Minibinder design against an Erysipelotrichales post-transcriptional regulator

The target was a post-transcriptional regulator from Erysipelotrichales, possibly a single domain of it.

Target sequence: MYSINRLPKDIHFLIHSKAFEFGNEGIQKIDAQDIKDYLYNVTWKNKSELEYCDIIDDIMSLSFSVVFDYLKTKVIIEAKNKNISDFNDLIFK

Starting binder sequence: MEELSPEEVAEGFKKIIQYGGNRAKNFERYARQFIEYVRAQGNNGDALVAMRIALESMIDEIKKKAGEDEESKEKIKELEAVIKEIDQ

Co-folded model of the target and the binder:
């Protein structure tokens, strides 16, 4: 069992190798930080400990399109939150 | 990202082989992607040698333990295929 908050150096290396794989697809850059964001916020959201084999499978089975769709959705949500903040400023002025 | 020594890279590679072989039927694909990434790094020769040595050690361990049953023979063939990928 490994805590997802204390992943070993070889797992961080594996995440970077996955980012390299996505870069070979050549359409849009997904870097290691983007993959970490997906893993922690989606795949491992309600988890604290995992078997090492499950960690490897979760990283290596990622598809480019699934991570890309997540990042697009995240950008859209952030833009909406910014617009809500701007709207509140307009109302109270 | 932290820089890994050749030995640390080979240890991570060995773990992919060990855990992929036990649960995932995709360990050859995972191993191939890992090799490709290491080849893309600068100064990769020592890491590739360490990875090959780790595979050879795994084969020797299987031969010492068992190593004449069909499962062991199959694992050795898979490891030899991965060595061939490294030697490309």
């Amino acid at each position: 069992m490994y805590s997802i908050n204390r992943l070993p150096k070889d797992i961080h290396f594996l995440i970077h190798s996955k980012a390299f794989e996505f870069g070979n697809e050549g359409i849009q850059k997904i870097d290691a930080q983007d993959i970490k964001d997906y893993l922690y916020n989606v795949t491992w959201k309600n988890k604290s400990e995992l078997e090492y084999c499950d960690i490897i499978d979760d990283i290596m089975s990622l598809s480019f399109s699934v991570v890309f769709d997540y990042l697009k959705t995240k950008v859209i949500i952030e833009a909406k939150n910014k617009n809500i903040s701007d709207f509140n400023d307009l109302i109270f002025k | 990202m932290e820089e890994l020594s050749p030995e640390e890279v080979a240890e991570g590679f060995k773990k992919i082989i060990q855990y992929g072989g036990n649960r995932a039927k995709n360990f050859e694909r995972y191993a191939r992607q890992f090799i490709e990434y290491v080849r893309a790094q600068g100064n990769n020769g020592d890491a590739l040698v360490a990875m090959r040595i780790a595979l050879e050690s795994m084969i020797d361990e299987i031969k010492k333990k068992a190593g004449e049953d069909e499962e062991s023979k199959e694992k050795i063939k898979e490891l030899e295929a991965v060595i061939k990928e490294i030697d490309q």

All structures and binding effects here were computed, not measured.

Step 1. The starting binder, which served as the reference, received the swaps E8S and Y37P. In helix 1, E8 had formed a salt bridge with target K9; in helix 2, Y37 had lain against target F13, H16, S17 and F20. The predicted effect was weaker binding, and the reference stayed. The variant could not be placed reliably. Serine lacks the charge, while proline removes a broad ring and can disrupt a helix, so either could have contributed.

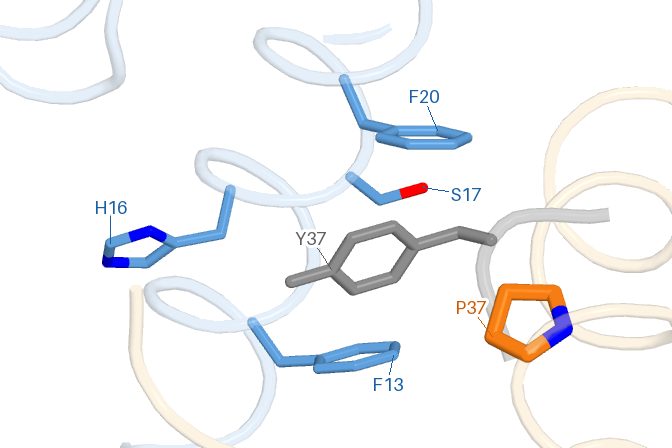
Y37P beside target F13, H16, S17 and F20, with the old side chain gray, the new one orange and target residues blue. Dashes in these pictures mark polar contacts in a single prediction; the text counts only contacts that most of the models share.

Step 2. R23E changed a loop arginine that touched target C53 and paired with D54; F34E changed a helix 2 ring resting on target F13. As for these swaps, the binder ended up with about the same predicted binding, and neither was kept. E23 had no lasting contact, while E34 hydrogen-bonded to target S17, perhaps offsetting the losses.

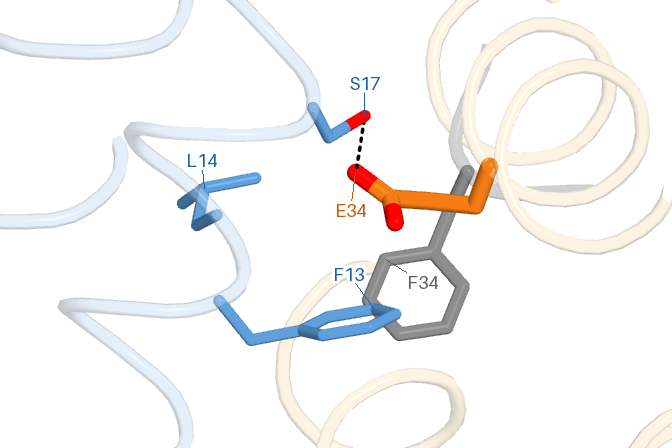
F34E with target F13, L14 and S17.

Step 3. M1R, L4A and E36D were combined. In the N-terminal loop, M1 had touched target F13 and H16, and L4 target K9 and F13; E36 in helix 2 had grazed target F20 and N24. Owing to these swaps, the modelled complex weakened, and they were dropped. The pose was uncertain, but losing hydrophobic cover around target F13 was a plausible cause.

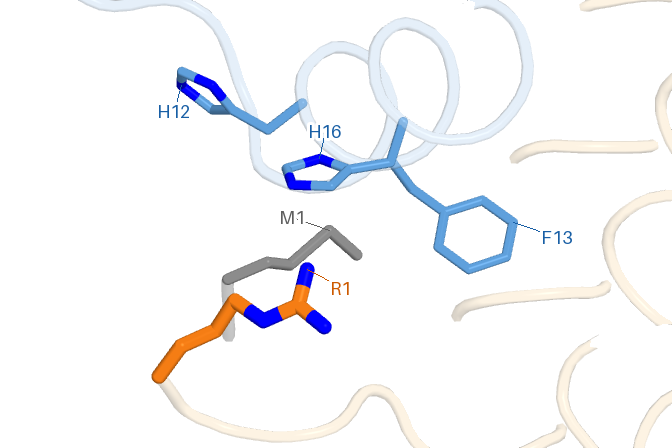
M1R, laid onto the earlier design's pose, with target H12, F13 and H16.

Step 4. The swaps were K15I, V38M and A40T. K15 in helix 1 had paired with target D10 and leaned on Y52; in helix 2, V38 had met target F13 and A40 target F20. Following these swaps, predicted binding was greatly reduced, and the reference stood. No dependable pose emerged. Isoleucine cannot form the salt bridge, and the two larger side chains may have crowded the target's rings.

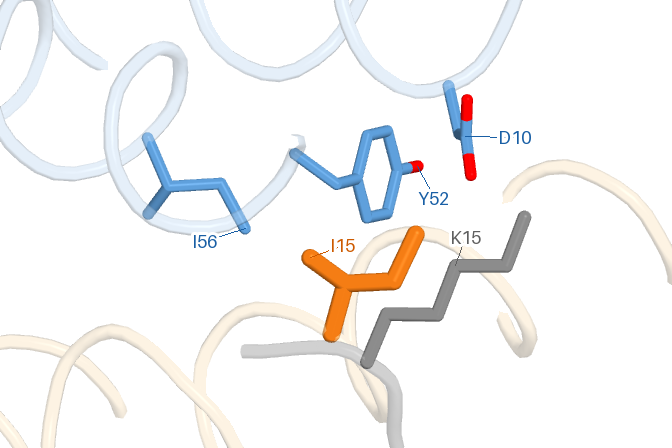
K15I with target D10, Y52 and I56.

Step 5. K25R changed a loop lysine with no stable target contact. The predicted effect was neither stronger nor weaker binding, and the swap was not retained. R25 also made no consistent contact, as might be expected when one positive side chain replaces another outside the interface.

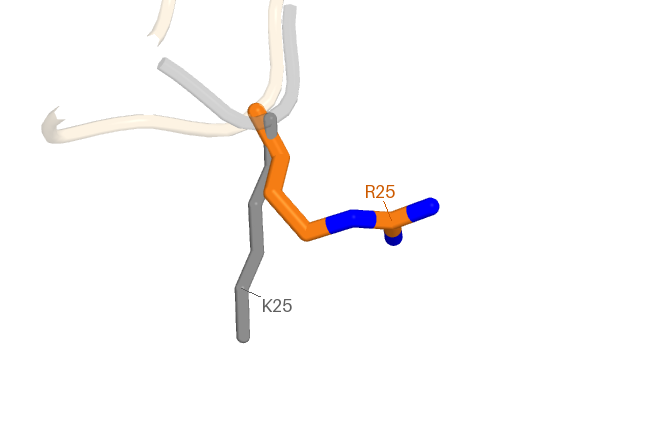
K25R, with no target residue close enough to be drawn.

Step 6. Y19F, Y37D and A40F came together. Y19 in helix 1 had rested on target Y52 and C53, Y37 on target F13, H16, S17 and F20, and A40 on target F20. As for this set, the binder ended up with far worse predicted binding, and it was discarded. Its placement was unclear. Aspartate probably suited the aromatic patch poorly, though the bulk at 40 or the lost hydroxyl at 19 could also have mattered.

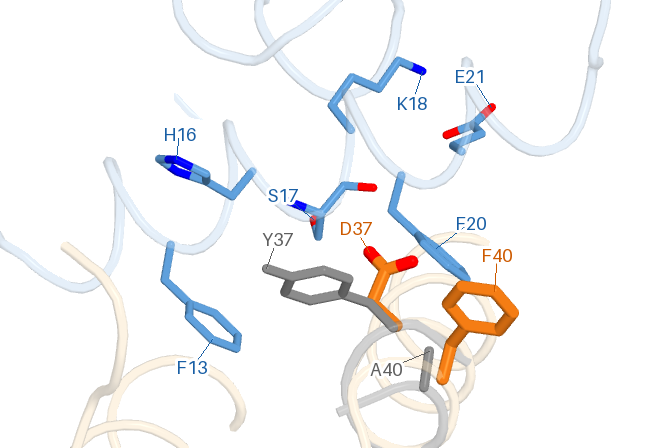
Y37D and A40F, laid onto the earlier design's pose, with target F13, H16, S17, K18, F20 and E21.

Step 7. K15R altered the lysine touching target D10 and Y52, while F34H and V38S altered two helix 2 neighbours of target F13. Owing to these swaps, the predicted complex weakened, and none was kept. There was no trustworthy pose. Arginine preserved the charge, so reduced hydrophobic contact with target F13 was one possibility, although position 34 had accepted glutamate in step 2.

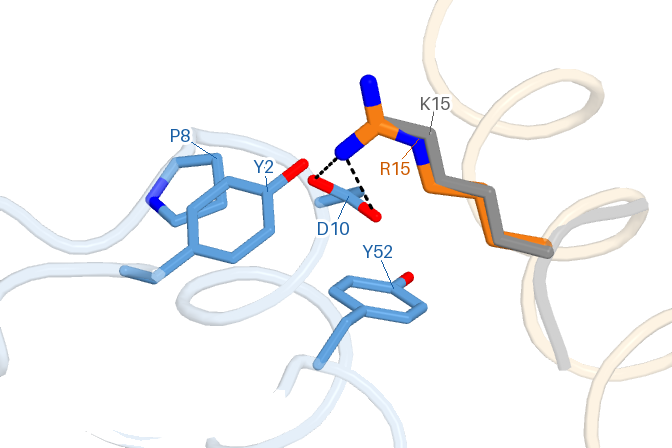
K15R with target Y2, P8, D10 and Y52.

Step 8. I16V shortened a helix 1 residue touching target L14, and E36A trimmed the glutamate skimming target F20 and N24. Following the pair, predicted binding was enhanced, and this became the reference. V16 still met target L14, and A36 brushed F20. Binder R23 gained a salt bridge with target D57, and binder F34 reached target L14. Smaller side chains may have let the helices settle closer, but neither swap was tested alone.

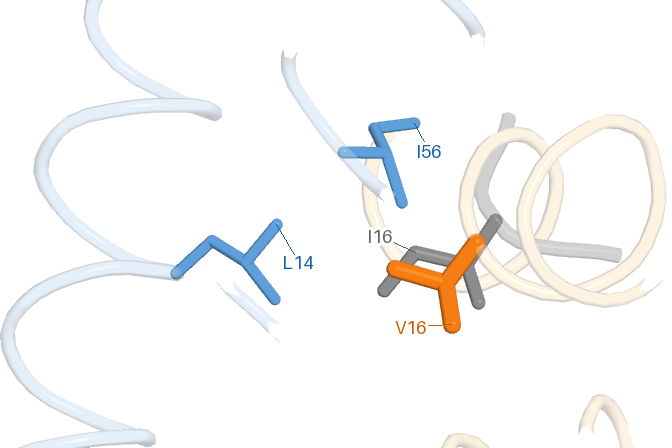
I16V with target L14 and I56.

Step 9. V38P replaced the helix 2 valine that contacted target F13. The computed effect was much weaker binding, and the swap was rejected. The binder had no well-defined position. Proline lacks the backbone NH that a helix needs, and probably distorted the segment that also carries Y37.

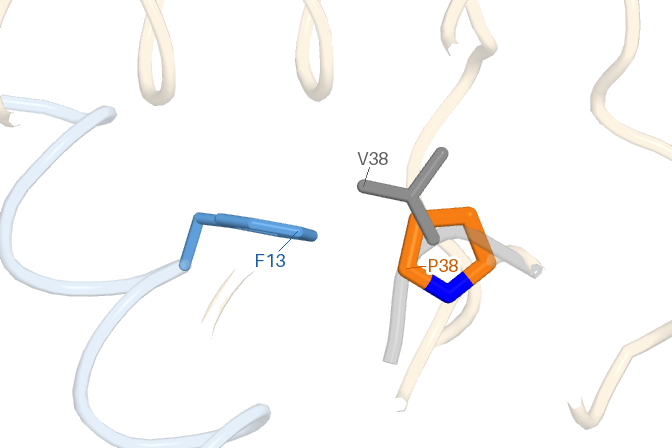
V38P with target F13.

Step 10. E8Y replaced the partner of target K9, and Y37V the ring spanning target F13, H16, S17 and F20. As for these two, the binder ended up far worse in predicted binding, and the reference was unchanged. The pose was unresolved. As in step 1, both a salt bridge and a broad aromatic surface had been removed, leaving their separate costs unknown.

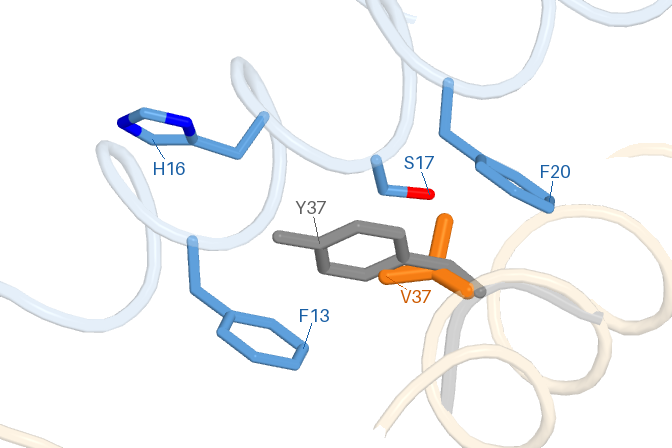
Y37V, laid onto the earlier design's pose, with target F13, H16, S17 and F20.

Step 11. M1W, G20V and R29L were applied. M1 had touched target H16, and loop residue G20 had grazed target I56 and D57. R29 in helix 2 had hydrogen-bonded to the backbone of target M60 while near the like-charged K18. Owing to these swaps, the modelled complex weakened sharply, and they were abandoned. No reliable pose was found. Added bulk, a strained loop or the lost hydrogen bond could each have been responsible.

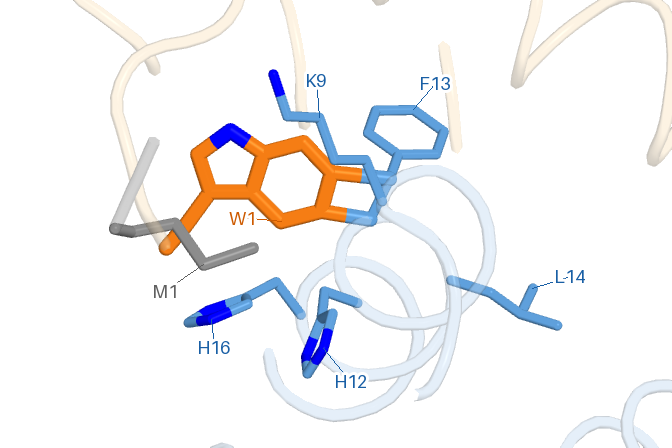
M1W with target K9, H12, F13, L14 and H16.

Step 12. Q33I changed a helix 2 glutamine lying against target E21. Following this swap, predicted binding was enhanced, and the variant became the reference. I33 contacted target S17, E21 and M60, and binder Y30 gained contacts with target I56 and D57. The branched, nonpolar side chain probably filled the space beside the target's methionine better.

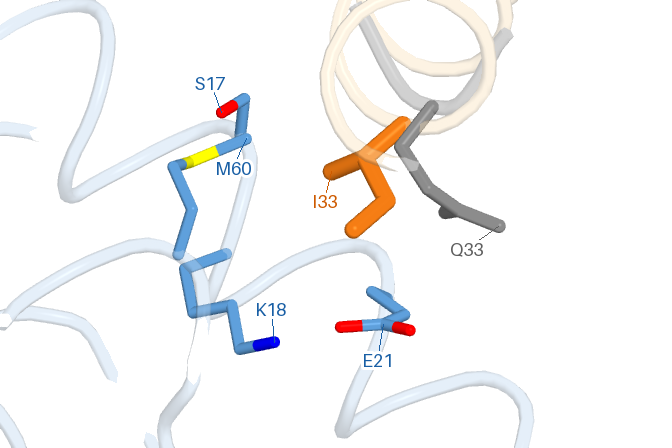
Q33I with target S17, K18, E21 and M60.

Step 13. E8D shortened the glutamate paired with target K9. The expected effect was weaker binding, so E8 stayed. D8 held no steady contact, and binder Y30 lost touch with target D57. The charge was unchanged, suggesting that reach mattered too: aspartate is one methylene shorter.

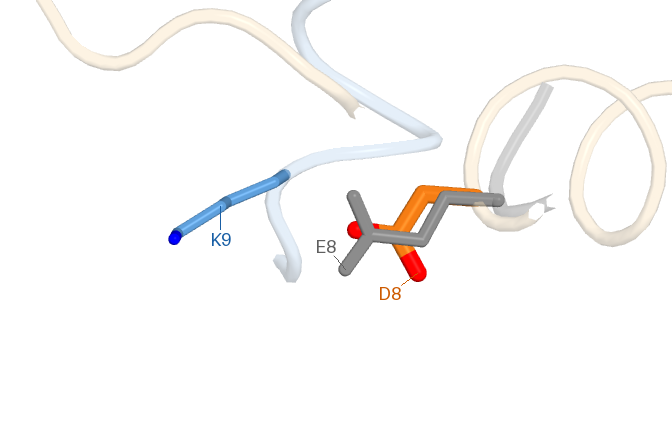
E8D with target K9.

Step 14. G12A, K25R and Q41M were made together. G12 in helix 1 had grazed target D10, K25 had no persistent contact, and loop residue Q41 had only brushed target F13. As for this trio, the binder ended up with better predicted binding and became the reference. M41 settled against target F13, and binder L4 gained target D10; A12 and R25 added no contacts. Methionine may have improved hydrophobic packing and alanine steadied the helix, whereas K25R alone had made little difference.

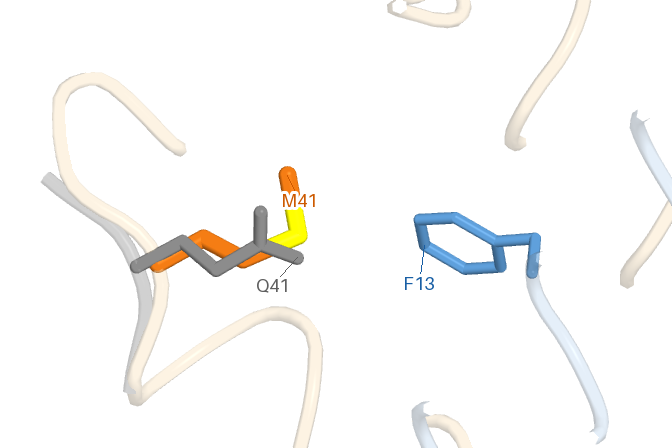
Q41M with target F13.

Step 15. E3P changed a loop residue glancing off target K9, and F34R the ring against target F13 and L14. Owing to these swaps, the predicted complex weakened greatly, and both were dropped. The pose was indeterminate. Arginine may have fitted the nonpolar site badly, or proline constrained the N-terminal loop; charge at 34 was not a sufficient explanation, given step 2.

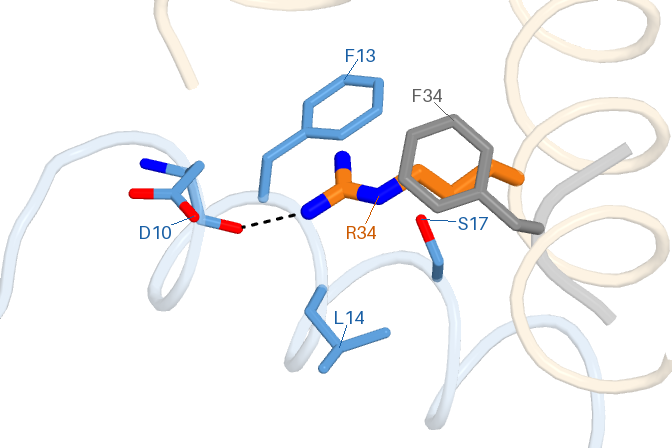
F34R with target D10, F13, L14 and S17.

Step 16. L4F enlarged the loop leucine contacting target K9, D10 and F13. Following the swap, predicted binding was sharply reduced, and L4 was retained. F4 still met target K9 and F13 but not D10. Further away, binder R23 lost a salt bridge to target D58, and binder R29 its hydrogen bond to the target M60 backbone. The rigid ring may have shifted the whole binder.

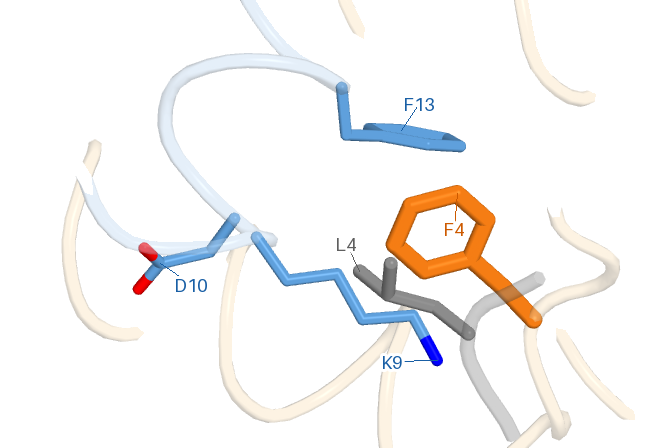
L4F with target K9, D10 and F13.

Step 17. Y19W changed the helix 1 ring touching target C53, and M41I the loop residue against target F13. The predicted effect was neither stronger nor weaker binding, and the reference stayed. W19 touched target Y52 as well as C53, and I41 kept the F13 contact. Both swaps preserved the side chain's general character, which probably explained the tolerance.

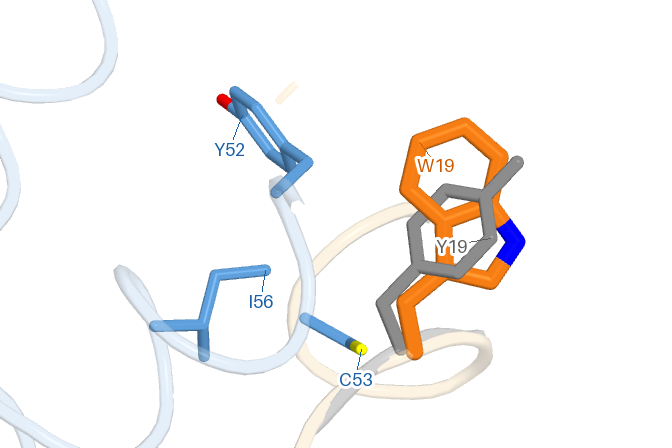
Y19W with target Y52, C53 and I56.

The best design came from step 14 and carried G12A, I16V, K25R, Q33I, E36A and Q41M. It had a confidently modelled interface and far better predicted binding than the start.

Final binder sequence: MEELSPEEVAEAFKKVIQYGGNRARNFERYARIFIAYVRAMGNNGDALVAMRIALESMIDEIKKKAGEDEESKEKIKELEAVIKEIDQ

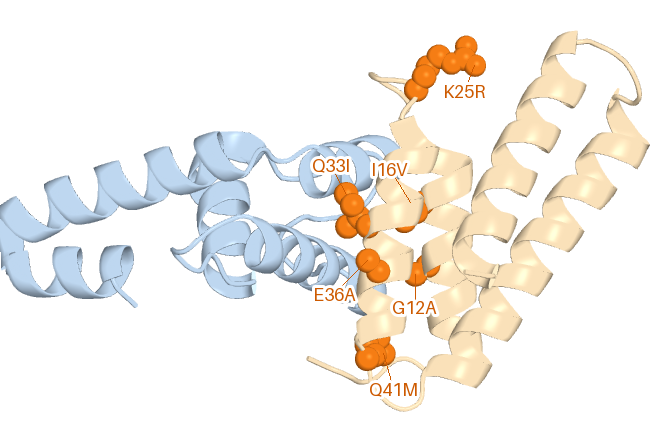
The final complex, with the target pale blue, the binder pale orange and side chains differing from the start as orange spheres.

The predictions favored hydrophobic cover around target F13, supplied by binder M1, L4, V9, F34, Y37, V38 and M41, with the Y37 ring extending to target H16, S17 and F20. They also favored isoleucine at binder 33 beside target M60 and, as a pair, smaller residues at 16 and 36. Binder Y30 lay against target I56, D57, M60 and S61.

Around this core, the favored design matched charges: binder E8 with target K9, K15 with target D10, R23 with target D54 and D58, and R29 with target E21. Binder positions 19, 25 and 41 tolerated similar side chains, and R23E with F34E was roughly neutral. The clearest things to avoid were phenylalanine at 4, the shorter aspartate at 8 and proline at 38. Every variant lacking Y37 also had weaker predicted binding, though each carried other swaps.